# Design review: a nanobody against a Listeria tRNA methyltransferase

The target is the putative tRNA (cytidine(34)-2'-O)-methyltransferase of Listeria innocua serovar 6a.

Target sequence: MPNHIVLYQPEIPANTGNISRTCAGTDTYLHLIRPLGFSTDDKMLKRAGLDYWDNVKLSYYDSLDEFFEKNAGGEFYYITKFGRHVYSDVDYSDPNKNYFFVFGKETTGLPDELLQANEENCLRIPMTDHIRSLNLSNTAAVLAYEALRQQSFGALLQEPNYDRKIFKD

Starting nanobody, numbered sequentially: QWQLVESGGGLVQAGGSLRLSCTASGFTSTLFMMGWYRQTAGNEREWVAFITSSGSAVYADSVKGRFTISRDNAKNTVYLQMNSLKPEDTAVYYCATAGSGTSRGSSWGQGTPVTVSS

A model of the two together, with the target as the first chain:
């Protein structure tokens, strides 16, 4: 049951690199909507993503229209501090659906008109009033793992099986 | 205020045709991908067809070759021409933006019922 992280015109290479690592570790698709604020050869992107970039199921798009066209029939959620619905109140457990978590630019978020047309699918991560927003890579990980939690973590390894043992049998 | 108004539904015999219309008001832009979902009683909505602002169309497999979506950006109107209708096409048809998914909200119209009799 594939989950999808969508980055609309991401600006900070370290964030995208960290998100790609999350996607590789969770078998989550990564979608990048151009323009990007950095080159995919960027040293900060490669440092954050380490060697995991090649293990990511990755797609690029030149516009929101192209993204929606190629992913018609998906379940789309727009992650924004302005959302009126808590992210964890949505049901992500249907194995026949594709869940797309759409995140905006680090500076300005998603286009206002997109959010206004999709108010019921704009989701907020609850936070204190001490900060303006959470870092993009943290918010992507929060959404990916809430969906996975509802999906009983799919095929992810839930028990350690390492040569080194910390706890005795 | 954002509004989507569907029309054109009705009763038709199998093999017949209908043309649905959806007019959008309150939008200041035609950048949205728009289209149609349908819903049968007791089931979730399923997508049918979408069209981009530039006129590219996508269709669900169940309607491909029988339905044609088009838009008139000057009128903020999207059309669904439904040909070779089958009883399985019986549903309430909703106009929506492509970003709506199967969730309901302010981006959905009231729906227009279509009944295809055998």

All structures, and every gain or loss in binding described here, are computational predictions that no measurement has confirmed.

## The CDR loops and the acidic surface

The first variant is S56R/V58T/S103P. In the binder's CDR2, S56 grazes target E69 and V58 packs against it, while S103 in CDR3 hydrogen bonds to target N121. The combination is predicted to be strongly deleterious, so the starting design remains the baseline. No reliable pose emerges. Proline removes a hydroxyl and constrains the backbone, which may disturb CDR3, but its effect cannot be separated from the others.

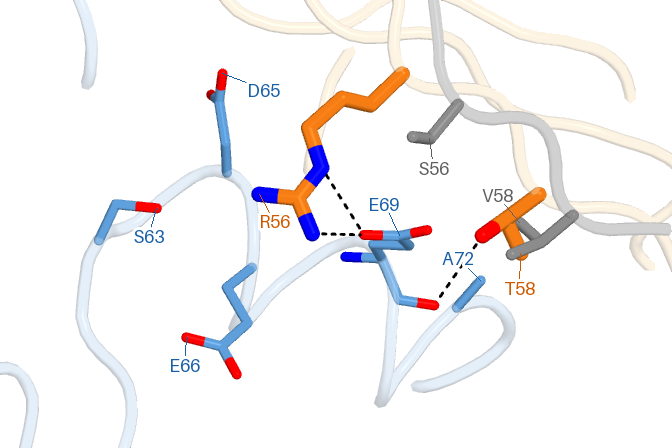
Binder changes V58T and S56R near target D65, E66 and E69, with old side chains gray, new ones orange and target residues blue. Each close-up shows one of several predicted models, with close polar atoms joined by dashes; a bond that most other predictions lack is treated as absent in the text.

T28Y/L31R/M33F/T102R alters CDR1 and CDR3. Binder T28 and L31 lightly touch target E113 and D65 respectively, M33 rests on target F68 and E69, and T102 hydrogen bonds to target E75. A strongly deleterious effect is predicted, and the binder cannot be placed with confidence. Every new side chain is larger, so crowding may outweigh any attraction between the arginines and the acidic surface.

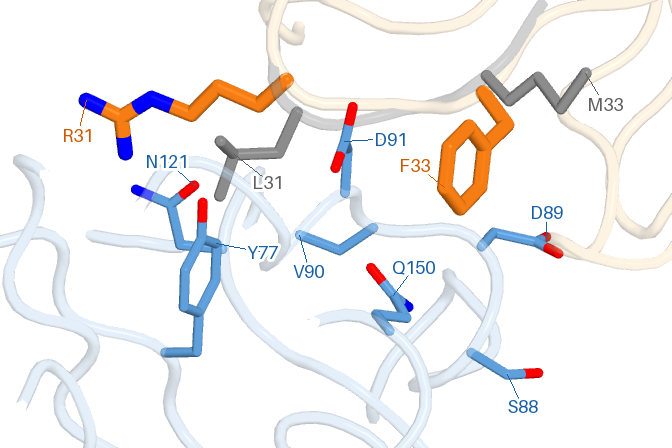
M33F and L31R with target Y77, D89, V90 and D91, the old binder overlaid on the new pose.

In F32I/T52S/S53T, the outgoing F32 packs against target E113, T52 against target D65 and E69, and S53 hydrogen bonds to target D65. This variant is predicted to be beneficial and becomes the baseline. Binder T53 holds D65 through both backbone and side chain, S52 packs against it, and I32 only brushes it. Binder S56 also gains a hydrogen bond to target E69. A better fit of CDR2's donors to these helical carboxylates is a plausible reason, though no single change can take the credit.

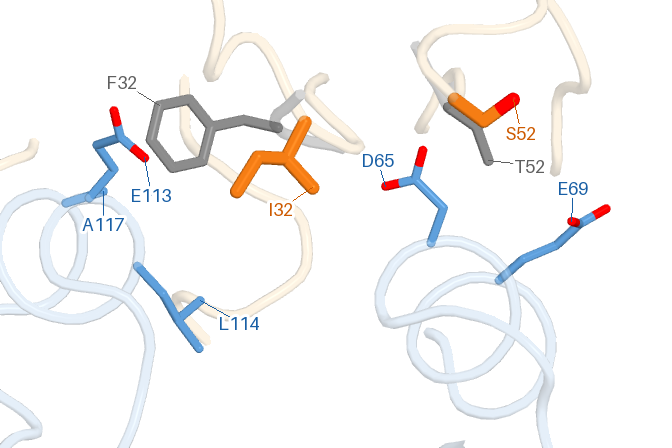
F32I and T52S with target D65, E69 and E113.

## CDR3 and the target strand

T53H/G99W/G101Y replaces the threonine bonded to target D65 and two CDR3 glycines. The backbone of G99 hydrogen bonds to target Y78 in a strand, and G101 skims target G74 and E75. The changes are predicted to be strongly deleterious, leaving no dependable pose. A loop lying this close to the strand may have no room for aromatic rings.

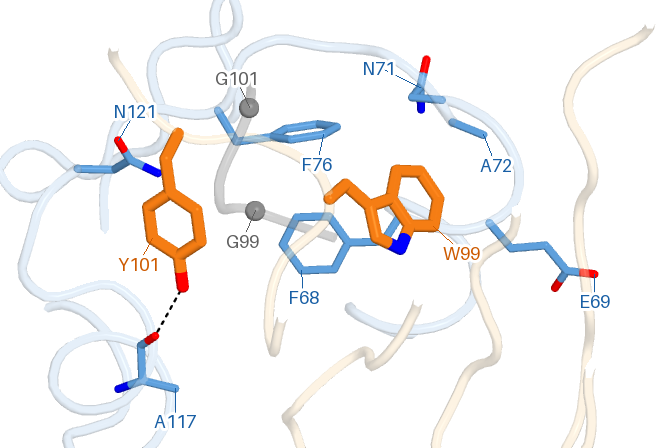
G99W and G101Y with target F68, F76 and N121, the old binder overlaid on the new pose.

Next comes I32K/M33R/S100N/S106Y. Binder I32 and S106 lightly contact target D65 and E120 respectively, M33 engages target D65, F68 and E69, and the S100 backbone bonds to target N121. The predicted effect is strongly deleterious, with no credible complex. One possible cost is putting a charged group where methionine covers the nonpolar ring of target F68.

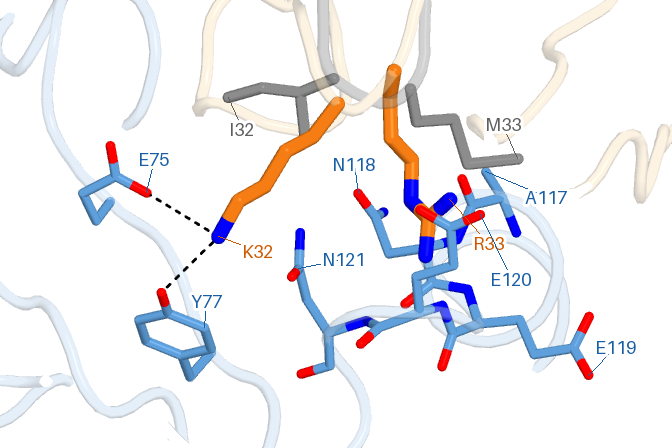
M33R and I32K with target N118, E119 and E120, the old binder overlaid on the new pose.

G99I/R104S/G105H stays within CDR3, where G99 bonds to target Y78 and both R104 and G105 graze target E120. It is predicted to be strongly deleterious. The pose is too uncertain to read contacts from, but a branched residue at binder position 99 could obstruct the close backbone approach that glycine allows.

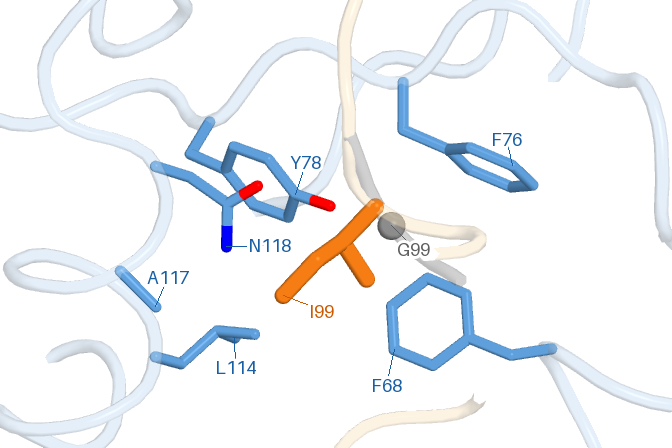
G99I among target F68, F76, Y78 and N118.

## CDR2 and the helix around target E69

S56D/V58H changes the serine that hydrogen bonds to target E69 and the valine that packs against it. The pair is predicted to be strongly deleterious and gives no trustworthy pose. Repulsion between aspartate and E69 is a reasonable suspect, as is the loss of valine's nonpolar contact.

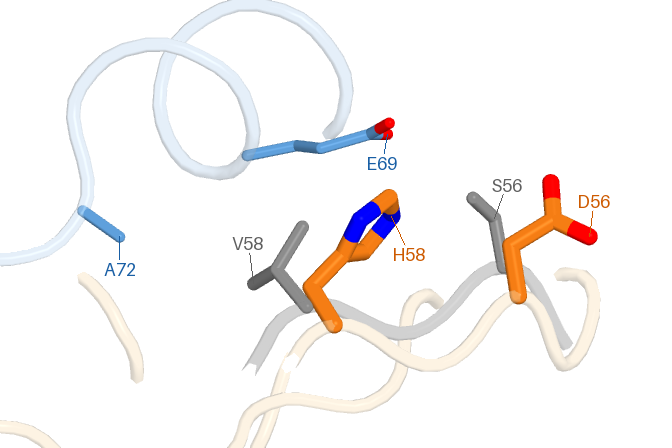
V58H and S56D beside target E69 and A72.

S56R/V58I changes the same two neighbors of target E69. Predicted to be beneficial, it becomes the baseline. Binder R56 forms a salt bridge with E69 while I58 keeps the packing, so the pair probably complements both the charged tip and the aliphatic stem of the glutamate. S56R also appears in the first variant, which suggests that the loss there depends on V58T, S103P or both.

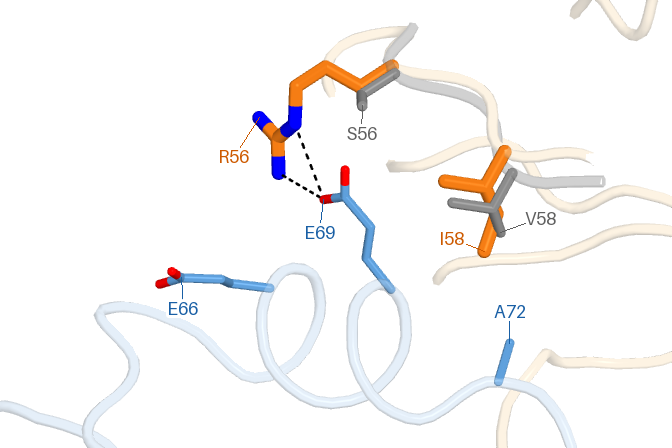
V58I and S56R beside target E66, E69 and A72.

With F27H/S52H/R56N, the residues replaced are F27, lying against target E113, S52, lying against target D65, and the arginine paired with target E69. The set is predicted to be strongly deleterious, and the binder finds no convincing position. Asparagine cannot keep the salt bridge, and histidine may be too large for position 52.

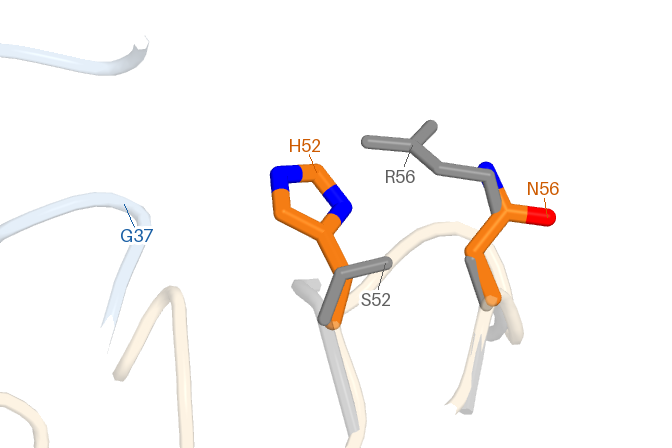
R56N and S52H with target G37, the old binder overlaid on the new pose.

R56H/G101T exchanges that same arginine along with a glycine that skims target G74, E75 and F76. This variant is predicted to be deleterious. Binder H56 hydrogen bonds to and packs against target E69, and T101 packs along target E75, F76 and Y77. Other contacts appear too, including a hydrogen bond from binder T28 to target E113. These apparently fail to repay the loss of the salt bridge and of the backbone bond from binder S100 to target N121.

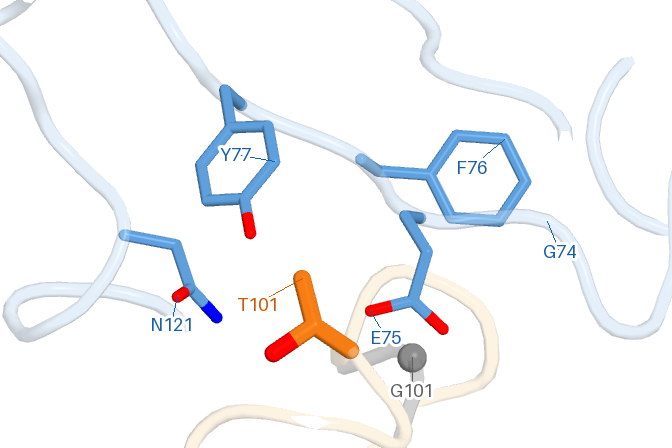
G101T alongside target E75, F76, Y77 and N121.

## CDR3 near target E75 and F68, and the interface rim

S100A/T102S trims two CDR3 residues: S100, whose backbone bonds to target N121, and T102, which packs against target E75 and hydrogen bonds to target E75 and K97. The predicted effect is neutral, and the baseline stands. A100 keeps the backbone bond, suggesting that the hydroxyl is dispensable. S102 keeps the bonds to E75 but loses the packing and the K97 bond, while binder W2 gains hydrogen bonds to the backbone of target Q116 and A117.

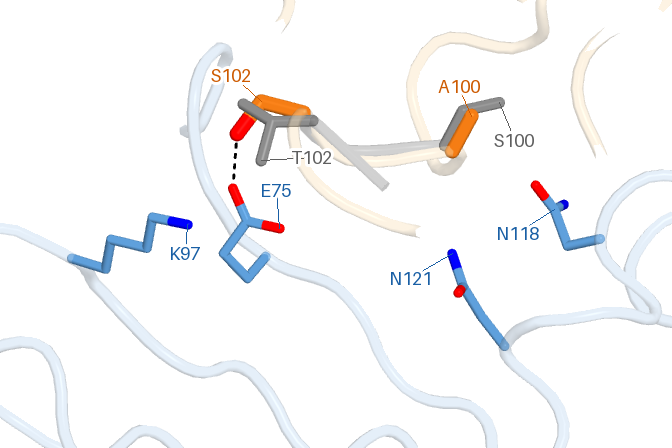
T102S and S100A with target E75, K97, N118 and N121.

S29F/T30S/S100A/T102S combines that pair with changes at binder S29, which rests on target E113, and T30, which has no persistent contact. It is predicted to be deleterious. The pose shifts: A100 now bonds to target N118, S102 bonds to the backbone of target G73 and G74, and binder M33 leaves target F68. Neither new CDR1 residue holds the target, so any part they play in the shift is probably indirect.

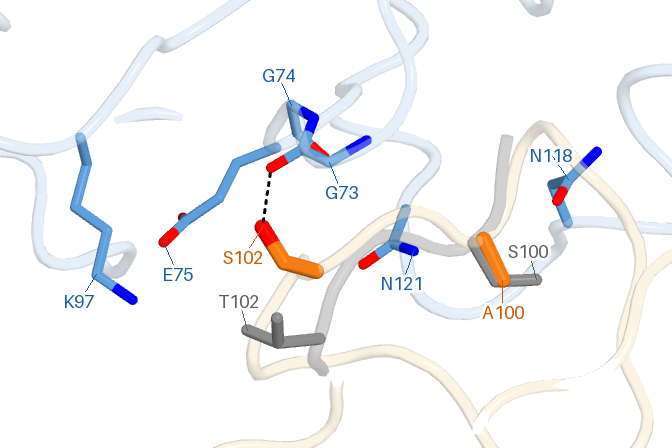
T102S and S100A with target G73, G74, E75 and N118.

In S54D/T102S, the threonine on target E75 changes along with a CDR2 serine that barely reaches target D65. The variant is predicted to be neutral and is not kept. Binder D54 makes no lasting contact, which may be why its charge is tolerated. S102 retains the bonds to E75, and binder G105 gains a backbone bond to target N121.

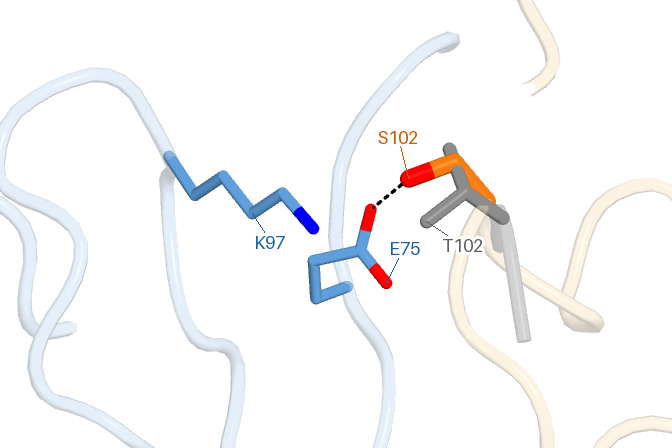
T102S beside target E75 and K97.

S29K/A98Y/S106Y replaces S29 against target E113, A98 against target F68, and S106, which brushes target Q116, A117, E119 and E120. Together they are predicted to be strongly deleterious, without a reliable pose. Tyrosine may not fit where alanine meets F68, though the other changes could contribute.

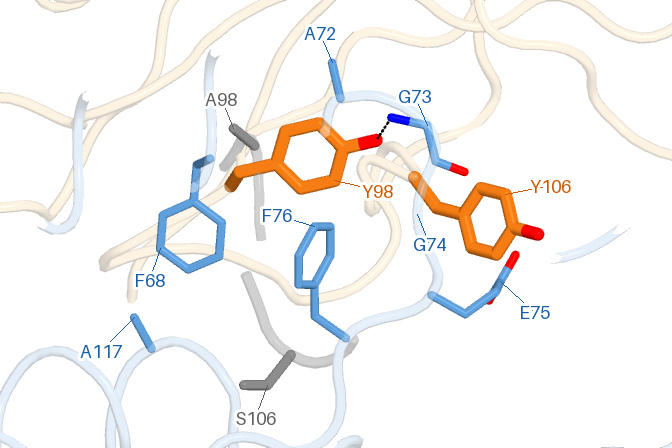
A98Y and S106Y with target F68, A72, F76 and A117.

S29F/T102S revisits the binder residues that meet target E113 and E75. Here the prediction is neutral, leaving the baseline in place. F29 has no steady partner and S102 stays bonded to E75. Binder F27 and T97 gain packing against target A117, perhaps offsetting the contact that binder M33 loses with target F68.

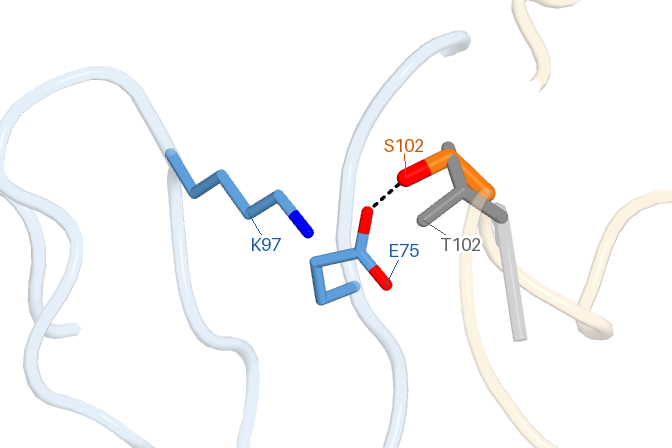
T102S with target E75 and K97.

A98L/T102S pairs the same change at target E75 with replacement of the alanine against target F68. It is predicted to be strongly deleterious. L98 reaches target F68 and A72, while binder M33 loses F68 and binder F50 loses A72. Because T102S occurs in several neutral variants and keeps its E75 bonds here, leucine is the likely cause, seemingly displacing its neighbors from the nonpolar patch.

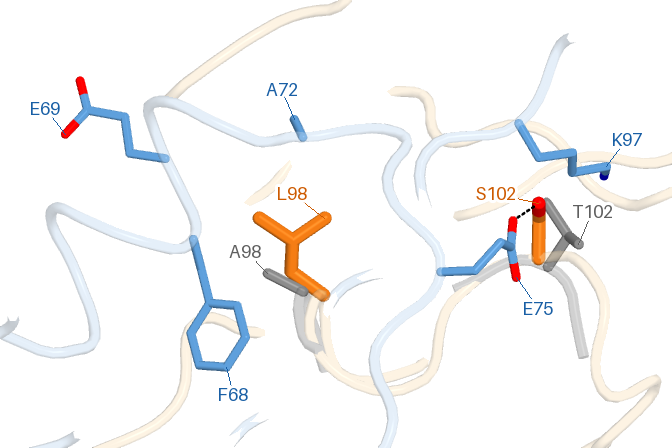
T102S and A98L with target F68, A72, E75 and K97.

S29F/S54D/S100A/T102S brings together changes at residues that contact target E113, D65, N121 and E75 respectively. The combination is predicted to be slightly beneficial and becomes the baseline. A100 keeps its backbone bond to N121, and S102 bonds to target E75 and K97. However, F29 has no stable contact, D54 sits near the like charge of target D65, and binder M33 trades packing on target F68 for D65. The contacts do not explain the small gain.

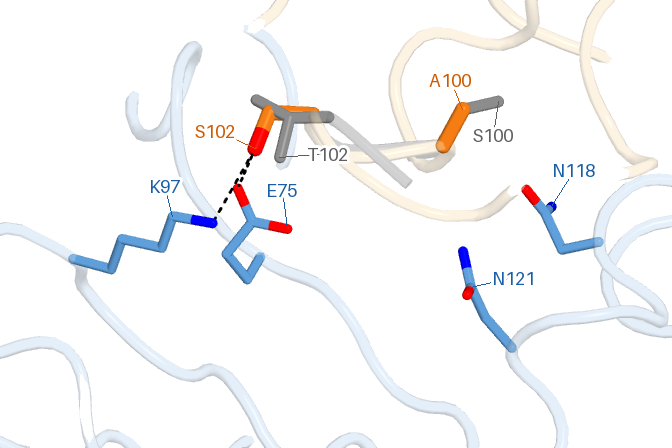
T102S and S100A near target E75, K97 and N121.

S52H/T53H/G99L/S102Y changes the two CDR2 residues gripping target D65, the glycine bonded to target Y78, and the serine bonded to target E75 and K97. A strongly deleterious effect is predicted, and no pose can be trusted. Each change adds bulk at a close contact, so steric interference is plausible in either loop.

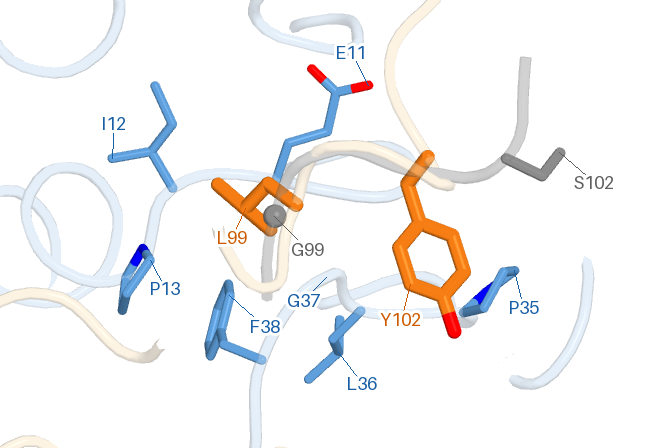
G99L and S102Y with target E11, P13, L36 and F38, the old binder overlaid on the new pose.

## The interface as a whole

The best design carries S29F/F32I/T52S/S53T/S54D/S56R/V58I/S100A/T102S. It is predicted to bind far better than the starting nanobody, with moderate confidence in the modelled interface.

Final sequence: QWQLVESGGGLVQAGGSLRLSCTASGFTFTLIMMGWYRQTAGNEREWVAFISTDGRAIYADSVKGRFTISRDNAKNTVYLQMNSLKPEDTAVYYCATAGAGSSRGSSWGQGTPVTVSS

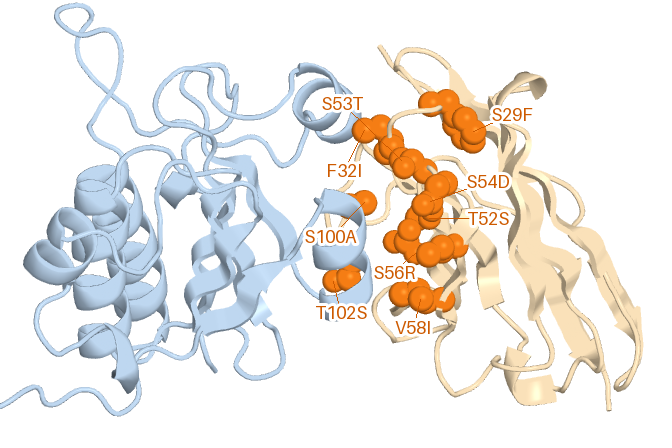
The final complex, with the target pale blue, the binder pale orange and side chains that differ from the start as orange spheres.

On the target's acidic helix, the predictions favor small hydroxyl residues at binder positions 52 and 53 against D65, and arginine at 56 with an aliphatic residue at 58 against E69. Positive charge appears useful where it has a well-placed partner, since variants that add lysine or arginine to CDR1 all fare much worse, albeit alongside other changes.

In CDR3 they favor compact residues: alanine at 98 against target F68, glycine at 99 for the backbone bond to target Y78, alanine or serine at 100 by target N121, and serine or threonine at 102 for target E75. The final model also retains binder T97 bonded to target N118, W47 and F50 on target A72, and W2, F27 and I32 on target A117.

The predictions argue against bulk at binder positions 52, 53, 98, 99 and 102, and against giving up the salt bridge at 56. These preferences all come from combined changes, so each is an inference. Extra packing is a poor guide here when it costs an established salt bridge, backbone bond or neighboring contact.